# Adenine Phosphoribosyltransferase and an 81-Residue Minibinder: Questions at the Interface

The surface to be covered belongs to adenine phosphoribosyltransferase from *Prochlorococcus marinus*. It mixes greasy and aromatic patches with lysines, an arginine and polar side chains, and it includes an exposed strand edge. The binder lays three strands and a helix across it. Everything here, structures and outcomes alike, is computed; nobody has yet checked any of it at the bench.

Target sequence: MMSNYLSQLISQHKDFPKKGIVFKDVLPLLQHPNELEGLIQGMSTGQIFESSDAIVSIDARGFIFGTAISMKLSKPMIVARKPGKLPGELITHSYELEYGQNSLSIQKKAIENYQSFVIVDDLLATGGTAMCVSEMLKEAGKDITGLSVVVELGQLNARAYLPFPVESQIIF

Starting binder sequence: DSDMFAVLYYDEEEGGFVIEVYLVIDKKKKTIEVVVLVFPKEDKKIKLFSVSYKAKANNVDKLSKKGLKKAKKFIKKEEKQ

A model of the two together, with the target as the first chain:
């Protein structure tokens, strides 16, 4: 019942990107603070957060939800960003694509004092970006407690191939 | 109760343009389409470029990369004008 109402709020745009298609967008939830609070509460109670030292949020829409959870739980948040956006010494990995068009980076200094991480994003589609972040953290000798997302695309079945638990609030 | 829906899968800025990759899902036919669009930064109502590919779950990222390359090639030509 609660996820059904959230699903209705996400399904507000018609005929985009083509006629006859309903565009599902998480950003309009930001206009509904009571519903957003309920969503963040639901995400924040996930077991994968209890066992983690810090959050890694994925560029850029993951930052919205990761920041809200970070504030609610008083848990540090680190960002994974697209190429060229972070200074300092980086860990960088590419996912699916061999050269740097679809890579992510994290700052080594930002993660050095934490051991376990939960990954936060808005959408789980193929799982490629979550796997990329996982590989960067494993390269640094860190543990991943899981992935938390707002929306999961069930038809792509990414959760079956990810090597950590997945918690999602809405499955389409 | 739509049978077809889309989500924004990936986006980036390139020069004065925005490239957006959408996944279009048909729940009844169980099909996936990767749609790559280019807009001016200032006006998303003006679609300058579109390419789409019929996809399977395991090649969405490959087809997204293909579409992004075409979008960037289009933008490069547009900026020379």
């Amino acid at each position: 019942m609660m996820s059904n109402y959230l699903s209705q709020l996400i399904s507000q745009h018609k005929d985009f990107p083509k006629k006859g298609i309903v565009f599902k967008d998480v950003l309009p939830l930001l206009q509904h603070p009571n519903e957003l609070e309920g969503l963040i509460q639901g995400m924040s109670t996930g077991q994968i957060f209890e066992s983690s030292d810090a959050i890694v949020s994925i560029d850029a829409r993951g930052f919205i939800f990761g920041t809200a959870i970070s504030m609610k739980l008083s848990k540090p948040m680190i960002v994974a960003r697209k190429p060229g956006k972070l200074p300092g010494e980086l860990i960088t990995h590419s996912y699916e694509l061999e050269y740097g068009q679809n890579s992510l980076s994290i700052q080594k200094k930002a993660i050095e004092n934490y051991q376990s991480f939960v990954i936060v994003d808005d959408l789980l589609a193929t799982g490629g970006t979550a796997m990329c972040v996982s590989e960067m953290l494993k390269e640094a000798g860190k543990d991943i407690t899981g992935l938390s997302v707002v929306v999961e695309l069930g038809q792509l079945n990414a959760r079956a191939y990810l090597p950590f638990p997945v918690e999602s609030q809405i499955i389409f | 109760d739509s049978d077809m829906f889309a989500v924004l899968y990936y986006d980036e800025e390139e020069g004065g343009f925005v490239i957006e990759v959408y996944l279009v899902i048909d729940k009844k036919k169980k099909t996936i389409e990767v749609v790559v669009l280019v807009f001016p930064k200032e006006d998303k109502k003006i679609k300058l470029f579109s390419v789409s590919y019929k996809a399977k779950a395991n090649n969405v990222d490959k087809l997204s990369k293909k579409g992004l390359k075409k979008a960037k090639k289009f933008i490069k030509k547009e900026e020379k004008q």

In the starting model, binder strand 1 pairs backbone to backbone with the target's Val22 and Lys24. Binder Phe5 lies against the target's Lys24, Leu153 and Phe172, while binder Tyr22 sits among the target's Phe16, Pro17 and Phe23. The binder's helix runs past the target's Glu96, Tyr99 and Thr126. What happens when these residues change?

## 1. Trial 1: positions 4, 65 and 70

What do methionine 4 to arginine, on strand 1, and two helix mutations, lysine 65 to glutamine and lysine 70 to glutamate, do together?

Result: the trio is predicted to improve binding, and all three mutations are carried forward. Arg4 keeps its predecessor's contact with the target's Ile21 and the backbone pairing with Val22. Gln65 rests on the target's Leu97 where Lys65 met Tyr99, and Glu70 touches nothing. Nearby, binder Lys62 gains a salt bridge with the target's Glu98. That pairing of opposite charges may contribute, though no single mutation can be credited.

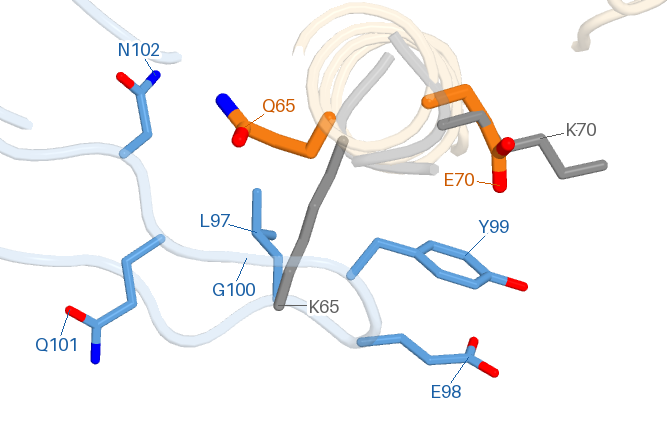
Close-up of lysine 65 to glutamine and lysine 70 to glutamate near the target's Leu97, Glu98 and Tyr99, with the old side chains gray, the new ones orange and the target's residues blue. These views use one predicted model apiece and draw its polar contacts as dashes; some don't hold up in repeat predictions, and the text doesn't count them.

## 2. Trial 2: positions 22, 30 and 69

Can strand 2 take tyrosine 22 to histidine while strand 3 takes lysine 30 to glutamate and the helix takes lysine 69 to proline?

Result: this set is predicted to impair binding, so the best design so far stands. His22 still meets the target's Phe16, Pro17 and Phe23, and Glu30 keeps the backbone hydrogen bond to Gln155. Pro69 gives up a slight contact with the target's Tyr99, and Arg4 loses its backbone pairing with Val22. Proline fits poorly within a helix, which may be part of the cause.

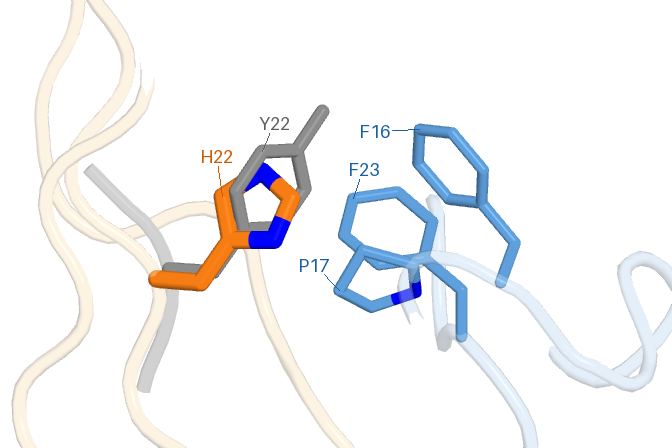
Close-up of tyrosine 22 to histidine beside the target's Phe16, Pro17 and Phe23.

## 3. Trial 3: positions 23, 61 and 65

What follows from leucine 23 to tyrosine on strand 2, with aspartate 61 to alanine and glutamine 65 to methionine on the helix?

Result: the combination is predicted to destabilize the complex by a large margin, and it is set aside. Tyr23 gains contact with the target's Ala125, Thr126 and Leu156, and Met65 reaches Leu97, Gln101 and Asn102. Against that, Asp61's hydrogen bond to the target's Thr126 disappears, as does the salt bridge from Lys62 to Glu98. Alanine has no polar group with which to replace Asp61's bond, a likely but unproven part of the loss.

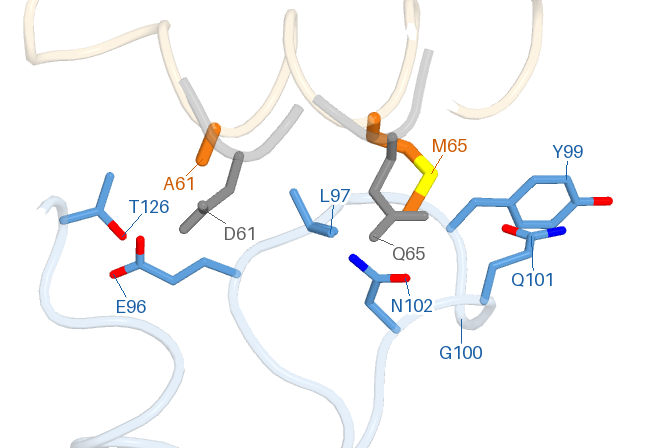
Close-up of glutamine 65 to methionine and aspartate 61 to alanine near the target's Leu97, Gln101, Asn102 and Thr126.

## 4. Trial 4: positions 2, 5 and 69

How does the interface respond to serine 2 to glycine in the leading loop, phenylalanine 5 to asparagine on strand 1, and lysine 69 to arginine on the helix?

Result: binding is predicted to be impaired, and the best design so far is unchanged. Phe5 covered the target's Lys24, Leu153 and Phe172; Asn5 keeps only Lys24, now with a hydrogen bond. Gly2 loses a faint contact, while Arg69 gains one with the target's Tyr99. A small polar side chain is probably a poor substitute for an aromatic one beside leucine and phenylalanine.

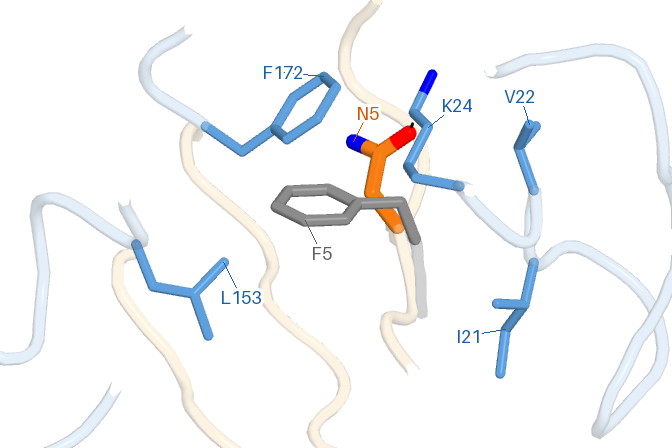
Close-up of phenylalanine 5 to asparagine near the target's Lys24, Leu153 and Phe172.

## 5. Trial 5: positions 9, 26 and 32

What if strand 1 takes tyrosine 9 to glutamate, strand 2 aspartate 26 to tryptophan, and strand 3 isoleucine 32 to leucine?

Result: predicted binding is about the same, and the mutations are not kept. Tyr9 had lain on the target's Ala125 and hydrogen-bonded to Thr126; Glu9 has neither contact, but its backbone bonds to Arg61. Trp26 stays at the fringe of Gln155, and Leu32 still covers Leu156. Binder Leu23 also gains contact with Leu153 and Leu156, which may offset what Tyr9 gave.

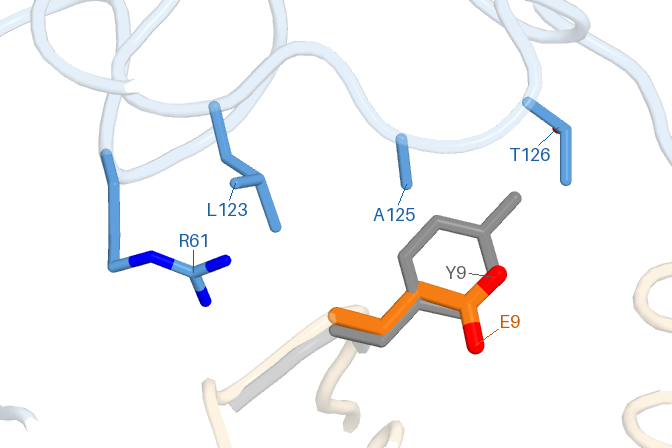
Close-up of tyrosine 9 to glutamate near the target's Arg61, Ala125 and Thr126.

## 6. Trial 6: positions 8, 25 and 26

Does more bulk on strand 1, through leucine 8 to tyrosine, suit the complex when strand 2 carries isoleucine 25 to threonine and aspartate 26 to tyrosine?

Result: the complex is predicted to be destabilized, and nothing is carried forward. Tyr8 retains Leu8's contacts with the target's Phe23 and Arg61, including the backbone hydrogen bond. Thr25 loses a light touch on Leu156, and Tyr26 moves onto Ile21. Elsewhere, Arg4's pairing with Val22 and Tyr22's contact with Pro17 are lost. The contacts at position 8 do not explain the decline.

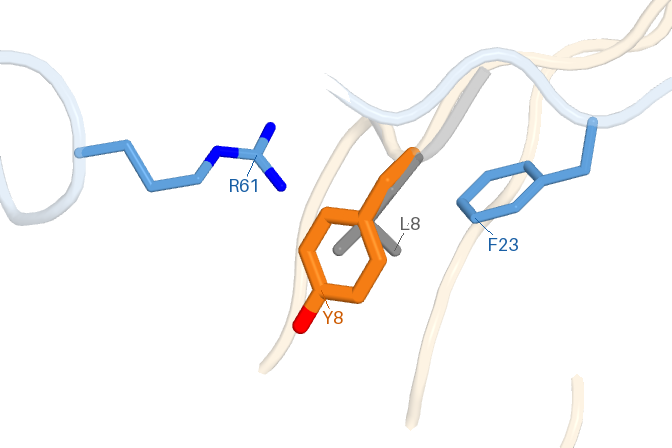
Close-up of leucine 8 to tyrosine beside the target's Phe23 and Arg61.

## 7. Trial 7: positions 7, 30 and 32

What does valine 7 to tyrosine do on strand 1, alongside lysine 30 to serine and isoleucine 32 to threonine on strand 3?

Result: no clear change in binding is predicted, so the best design so far remains. Val7 met the target's Leu123 and Leu153. Tyr7 keeps Leu123, adds Lys24, Val26 and Val151, and hydrogen-bonds to Asp122. Meanwhile Ser30 loses the backbone bond to Gln155, and Thr32 exchanges contact with Leu156 for a hydrogen bond to Gln155. The larger Tyr7 may be making up for losses on strand 3.

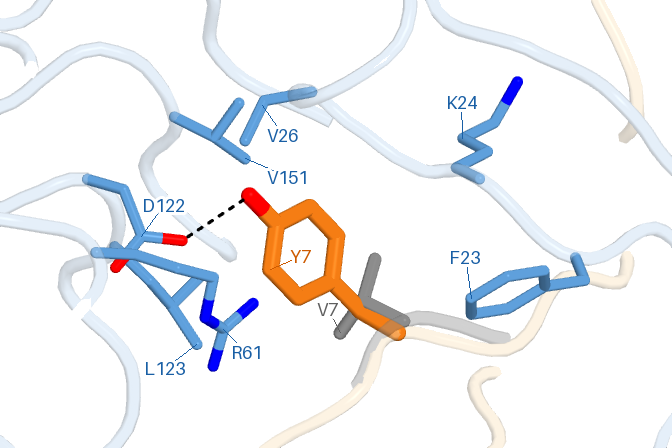
Close-up of valine 7 to tyrosine near the target's Lys24, Val26, Asp122, Leu123 and Val151.

## 8. Trial 8: positions 12, 26 and 30

Can the strands absorb glutamate 12 to glutamine, aspartate 26 to isoleucine and lysine 30 to proline?

Result: they are predicted to do so with binding about level, and the mutations are left behind. Gln12 stays lightly placed by the target's Lys82. Pro30 loses Lys30's backbone bond to Gln155, but the backbones of Ile26 and Lys29 now bond to that same residue. This replacement may explain why so little changes.

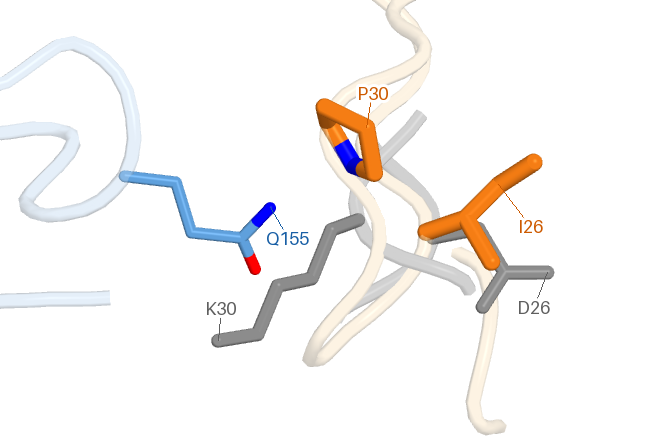
Close-up of aspartate 26 to isoleucine and lysine 30 to proline around the target's Gln155.

## 9. Trial 9: positions 1, 30 and 57

What happens when aspartate 1 becomes glycine, lysine 30 becomes glutamine, and alanine 57, in the loop before the helix, becomes glutamate?

Result: predicted binding again stays roughly where it was, and the best design so far is retained. Glu57 only grazes the target's Gln155 and Leu156, whereas Ala57 sat firmly on Leu156. Gln30 keeps its backbone bond to Gln155, and Gly1 loses a faint contact with Lys24. A charged side chain suits a leucine poorly, but any cost here appears small.

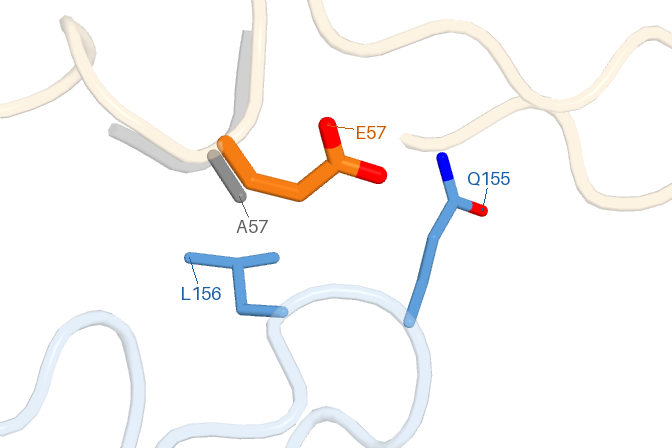
Close-up of alanine 57 to glutamate near the target's Gln155 and Leu156.

## 10. Trial 10: positions 4, 37 and 61

What do arginine 4 to alanine on strand 1, leucine 37 to alanine on strand 3, and aspartate 61 to tyrosine on the helix add up to?

Result: together they are predicted to impair binding, and they are dropped. Ala4 only skims the target's Gly20, Ile21 and Val22, without the backbone pairing. Ala37 no longer reaches Phe16. Tyr61 gives up Thr126 and its hydrogen bond for contact with Glu96, Gln101 and Asn102. Alanine's small size plausibly accounts for the lost contact at position 37, but the trial cannot apportion the harm.

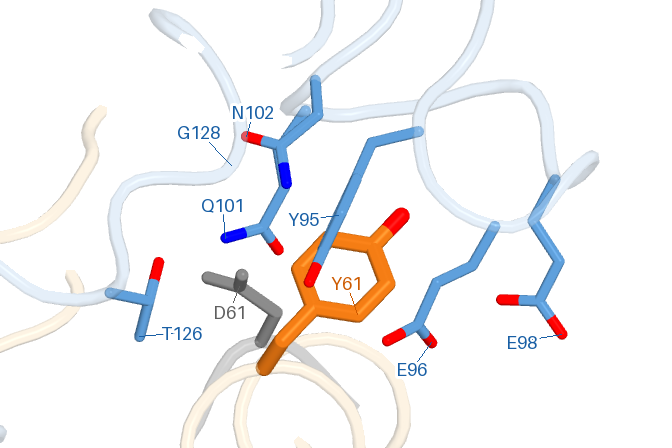
Close-up of aspartate 61 to tyrosine near the target's Glu96, Gln101, Asn102 and Thr126.

## 11. Trial 11: positions 6, 22 and 25

How do alanine 6 to leucine on strand 1 and two strand 2 mutations, tyrosine 22 to aspartate and isoleucine 25 to alanine, fare?

Result: the complex is predicted to be strongly destabilized, and the best design so far stays in place. Leu6 keeps its backbone pairing and adds contact with the target's Phe23. Asp22, however, touches nothing where Tyr22 met Phe16, Pro17 and Phe23. The salt bridge from binder Glu33 to the target's Lys18 also goes. A small charged side chain is a poor match for that aromatic pocket, a probable contributor.

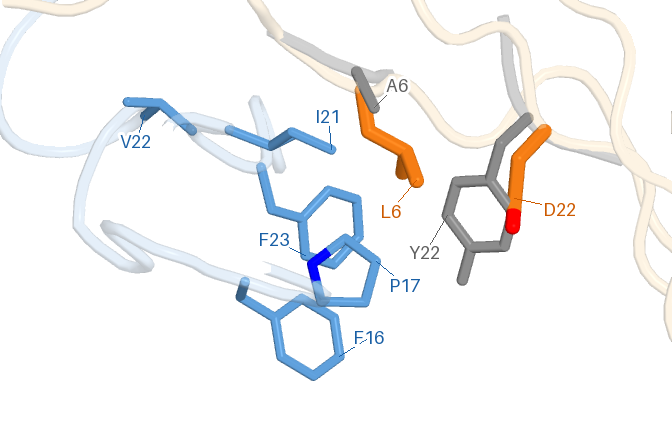
Close-up of alanine 6 to leucine and tyrosine 22 to aspartate near the target's Phe16, Pro17, Val22 and Phe23.

## 12. Trial 12: positions 9, 10 and 25

What is the effect of tyrosine 9 to phenylalanine and tyrosine 10 to glutamate on strand 1, with isoleucine 25 to leucine on strand 2?

Result: the set is predicted to stabilize the complex, and all three mutations join the best design so far. Phe9 lies on the target's Ala125 and Thr126, without Tyr9's hydrogen bond to Thr126. Glu10 forms a salt bridge with Lys82, which Tyr10 had only leaned against. Leu25 settles on Gln155. The new charge pairing is a reasonable partial explanation, but the three effects are not separated.

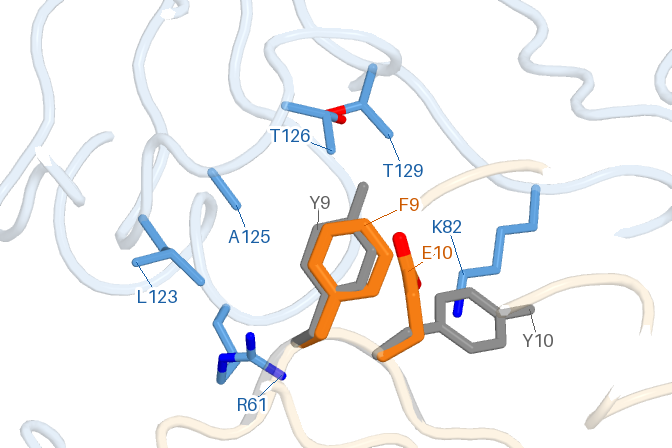
Close-up of tyrosine 9 to phenylalanine and tyrosine 10 to glutamate near the target's Lys82, Ala125 and Thr126.

## 13. Trial 13: positions 58, 62 and 76

Can the helix reverse its charge through lysine 62 to glutamate and lysine 76 to glutamate, with asparagine 58 to serine in the loop before it?

Result: binding is predicted to be about the same, and the mutations are not adopted. Ser58 and Glu76 touch nothing, like the residues they replace. Glu62 loses Lys62's salt bridge and sits close to the like-charged Glu98 of the target, yet its side chain hydrogen-bonds to the backbone of Glu98 and Tyr99. Those bonds may balance the repulsion.

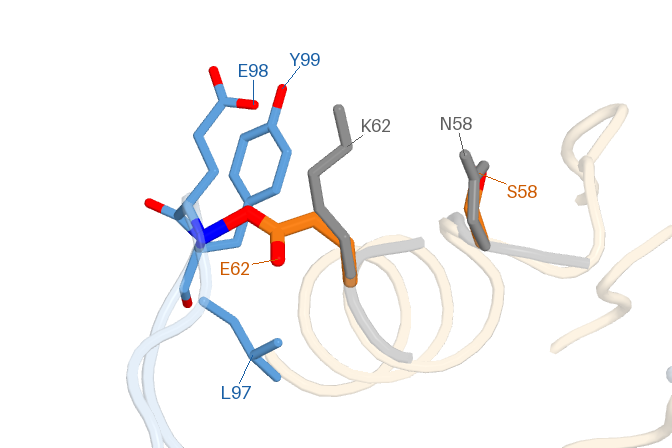
Close-up of lysine 62 to glutamate and asparagine 58 to serine near the target's Leu97, Glu98 and Tyr99.

## 14. Trial 14: positions 25, 30 and 61

What comes of leucine 25 to phenylalanine, lysine 30 to proline and aspartate 61 to asparagine?

Result: the trio is predicted to impair binding, and it is not kept. Phe25 gains the target's Leu153 and Leu156 while holding Gln155. Asn61 preserves Asp61's contacts, including the hydrogen bond to Thr126, and Pro30 loses only a light touch on Gln155. Elsewhere, Glu10's salt bridge with Lys82 and Phe5's contact with Leu153 vanish. Losing that charge pairing may matter, though its link to any one mutation is unclear.

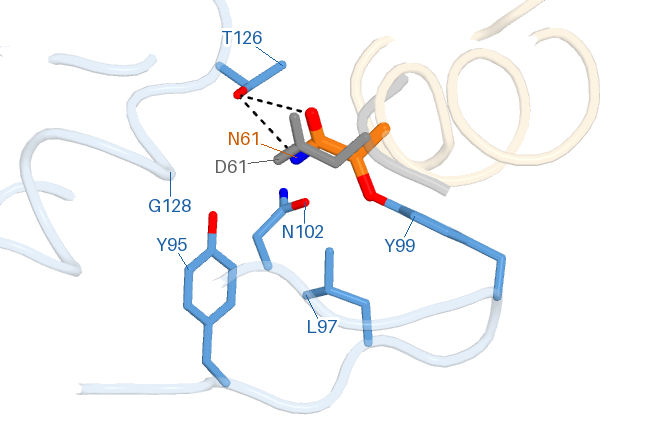
Close-up of aspartate 61 to asparagine near the target's Leu97, Asn102 and Thr126.

## 15. Trial 15: positions 2, 9 and 65

Do serine 2 to threonine, phenylalanine 9 to tyrosine and glutamine 65 to asparagine shift the balance?

Result: hardly at all; predicted binding is about even, and the best design so far keeps its place. Tyr9 regains the hydrogen bond to the target's Thr126 and still covers Ala125. Asn65 keeps its hydrogen bond to Asn102 but rests on Tyr99 instead of Leu97. Thr2 remains a marginal contact. Position 9 appears to accept either aromatic, perhaps because both cover Ala125.

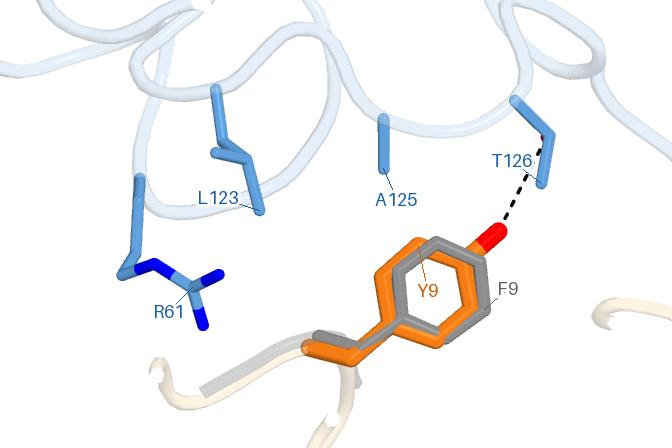
Close-up of phenylalanine 9 to tyrosine near the target's Arg61, Ala125 and Thr126.

## The overall best design

The best design is the one reached in trial 12. It carries arginine 4, phenylalanine 9, glutamate 10, leucine 25, glutamine 65 and glutamate 70, and its predicted improvement over the starting design is large.

Best binder sequence: DSDRFAVLFEDEEEGGFVIEVYLVLDKKKKTIEVVVLVFPKEDKKIKLFSVSYKAKANNVDKLSQKGLKEAKKFIKKEEKQ

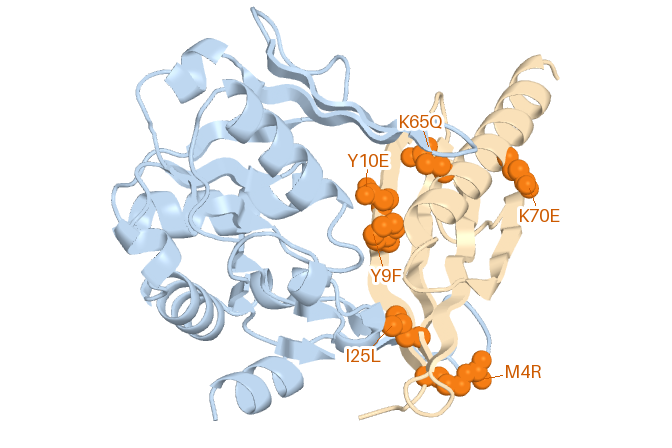
The whole complex, with the target pale blue, the binder pale orange and the side chains that differ from the start shown as orange spheres.

## What this target wants from a binder

The predictions favor a strand 1 that pairs with the target's Val22 and Lys24 and carries an aromatic at position 5, over Leu153 and Phe172. At position 22 they favor tyrosine among Phe16, Pro17 and Phe23. Aspartate there loses every contact; histidine keeps them, yet also appears in a weaker set. Leucine or isoleucine at 32, leucine at 37 and alanine at 57 supply smaller greasy contacts, though changes at 32 and 57 occur in sets that come out level.

Charge should answer charge: an acid at position 10 faces Lys82, and Glu33 faces Lys18. On the helix, position 61 should be able to hydrogen-bond to Thr126. Alanine and tyrosine lose that bond in weaker sets, but asparagine keeps it in another, so the bond alone is not enough. Position 62 seems to work as lysine or glutamate, and position 65 as glutamine or asparagine.

Positions 7, 9 and 30 look forgiving, since varied replacements there leave predicted binding level in at least some sets. What to avoid is small or charged residues in the aromatic pocket, loss of the greasy side chain at position 5 and, more tentatively, proline within the helix. Because mutations were always tested in threes, each lesson is a lead to test singly.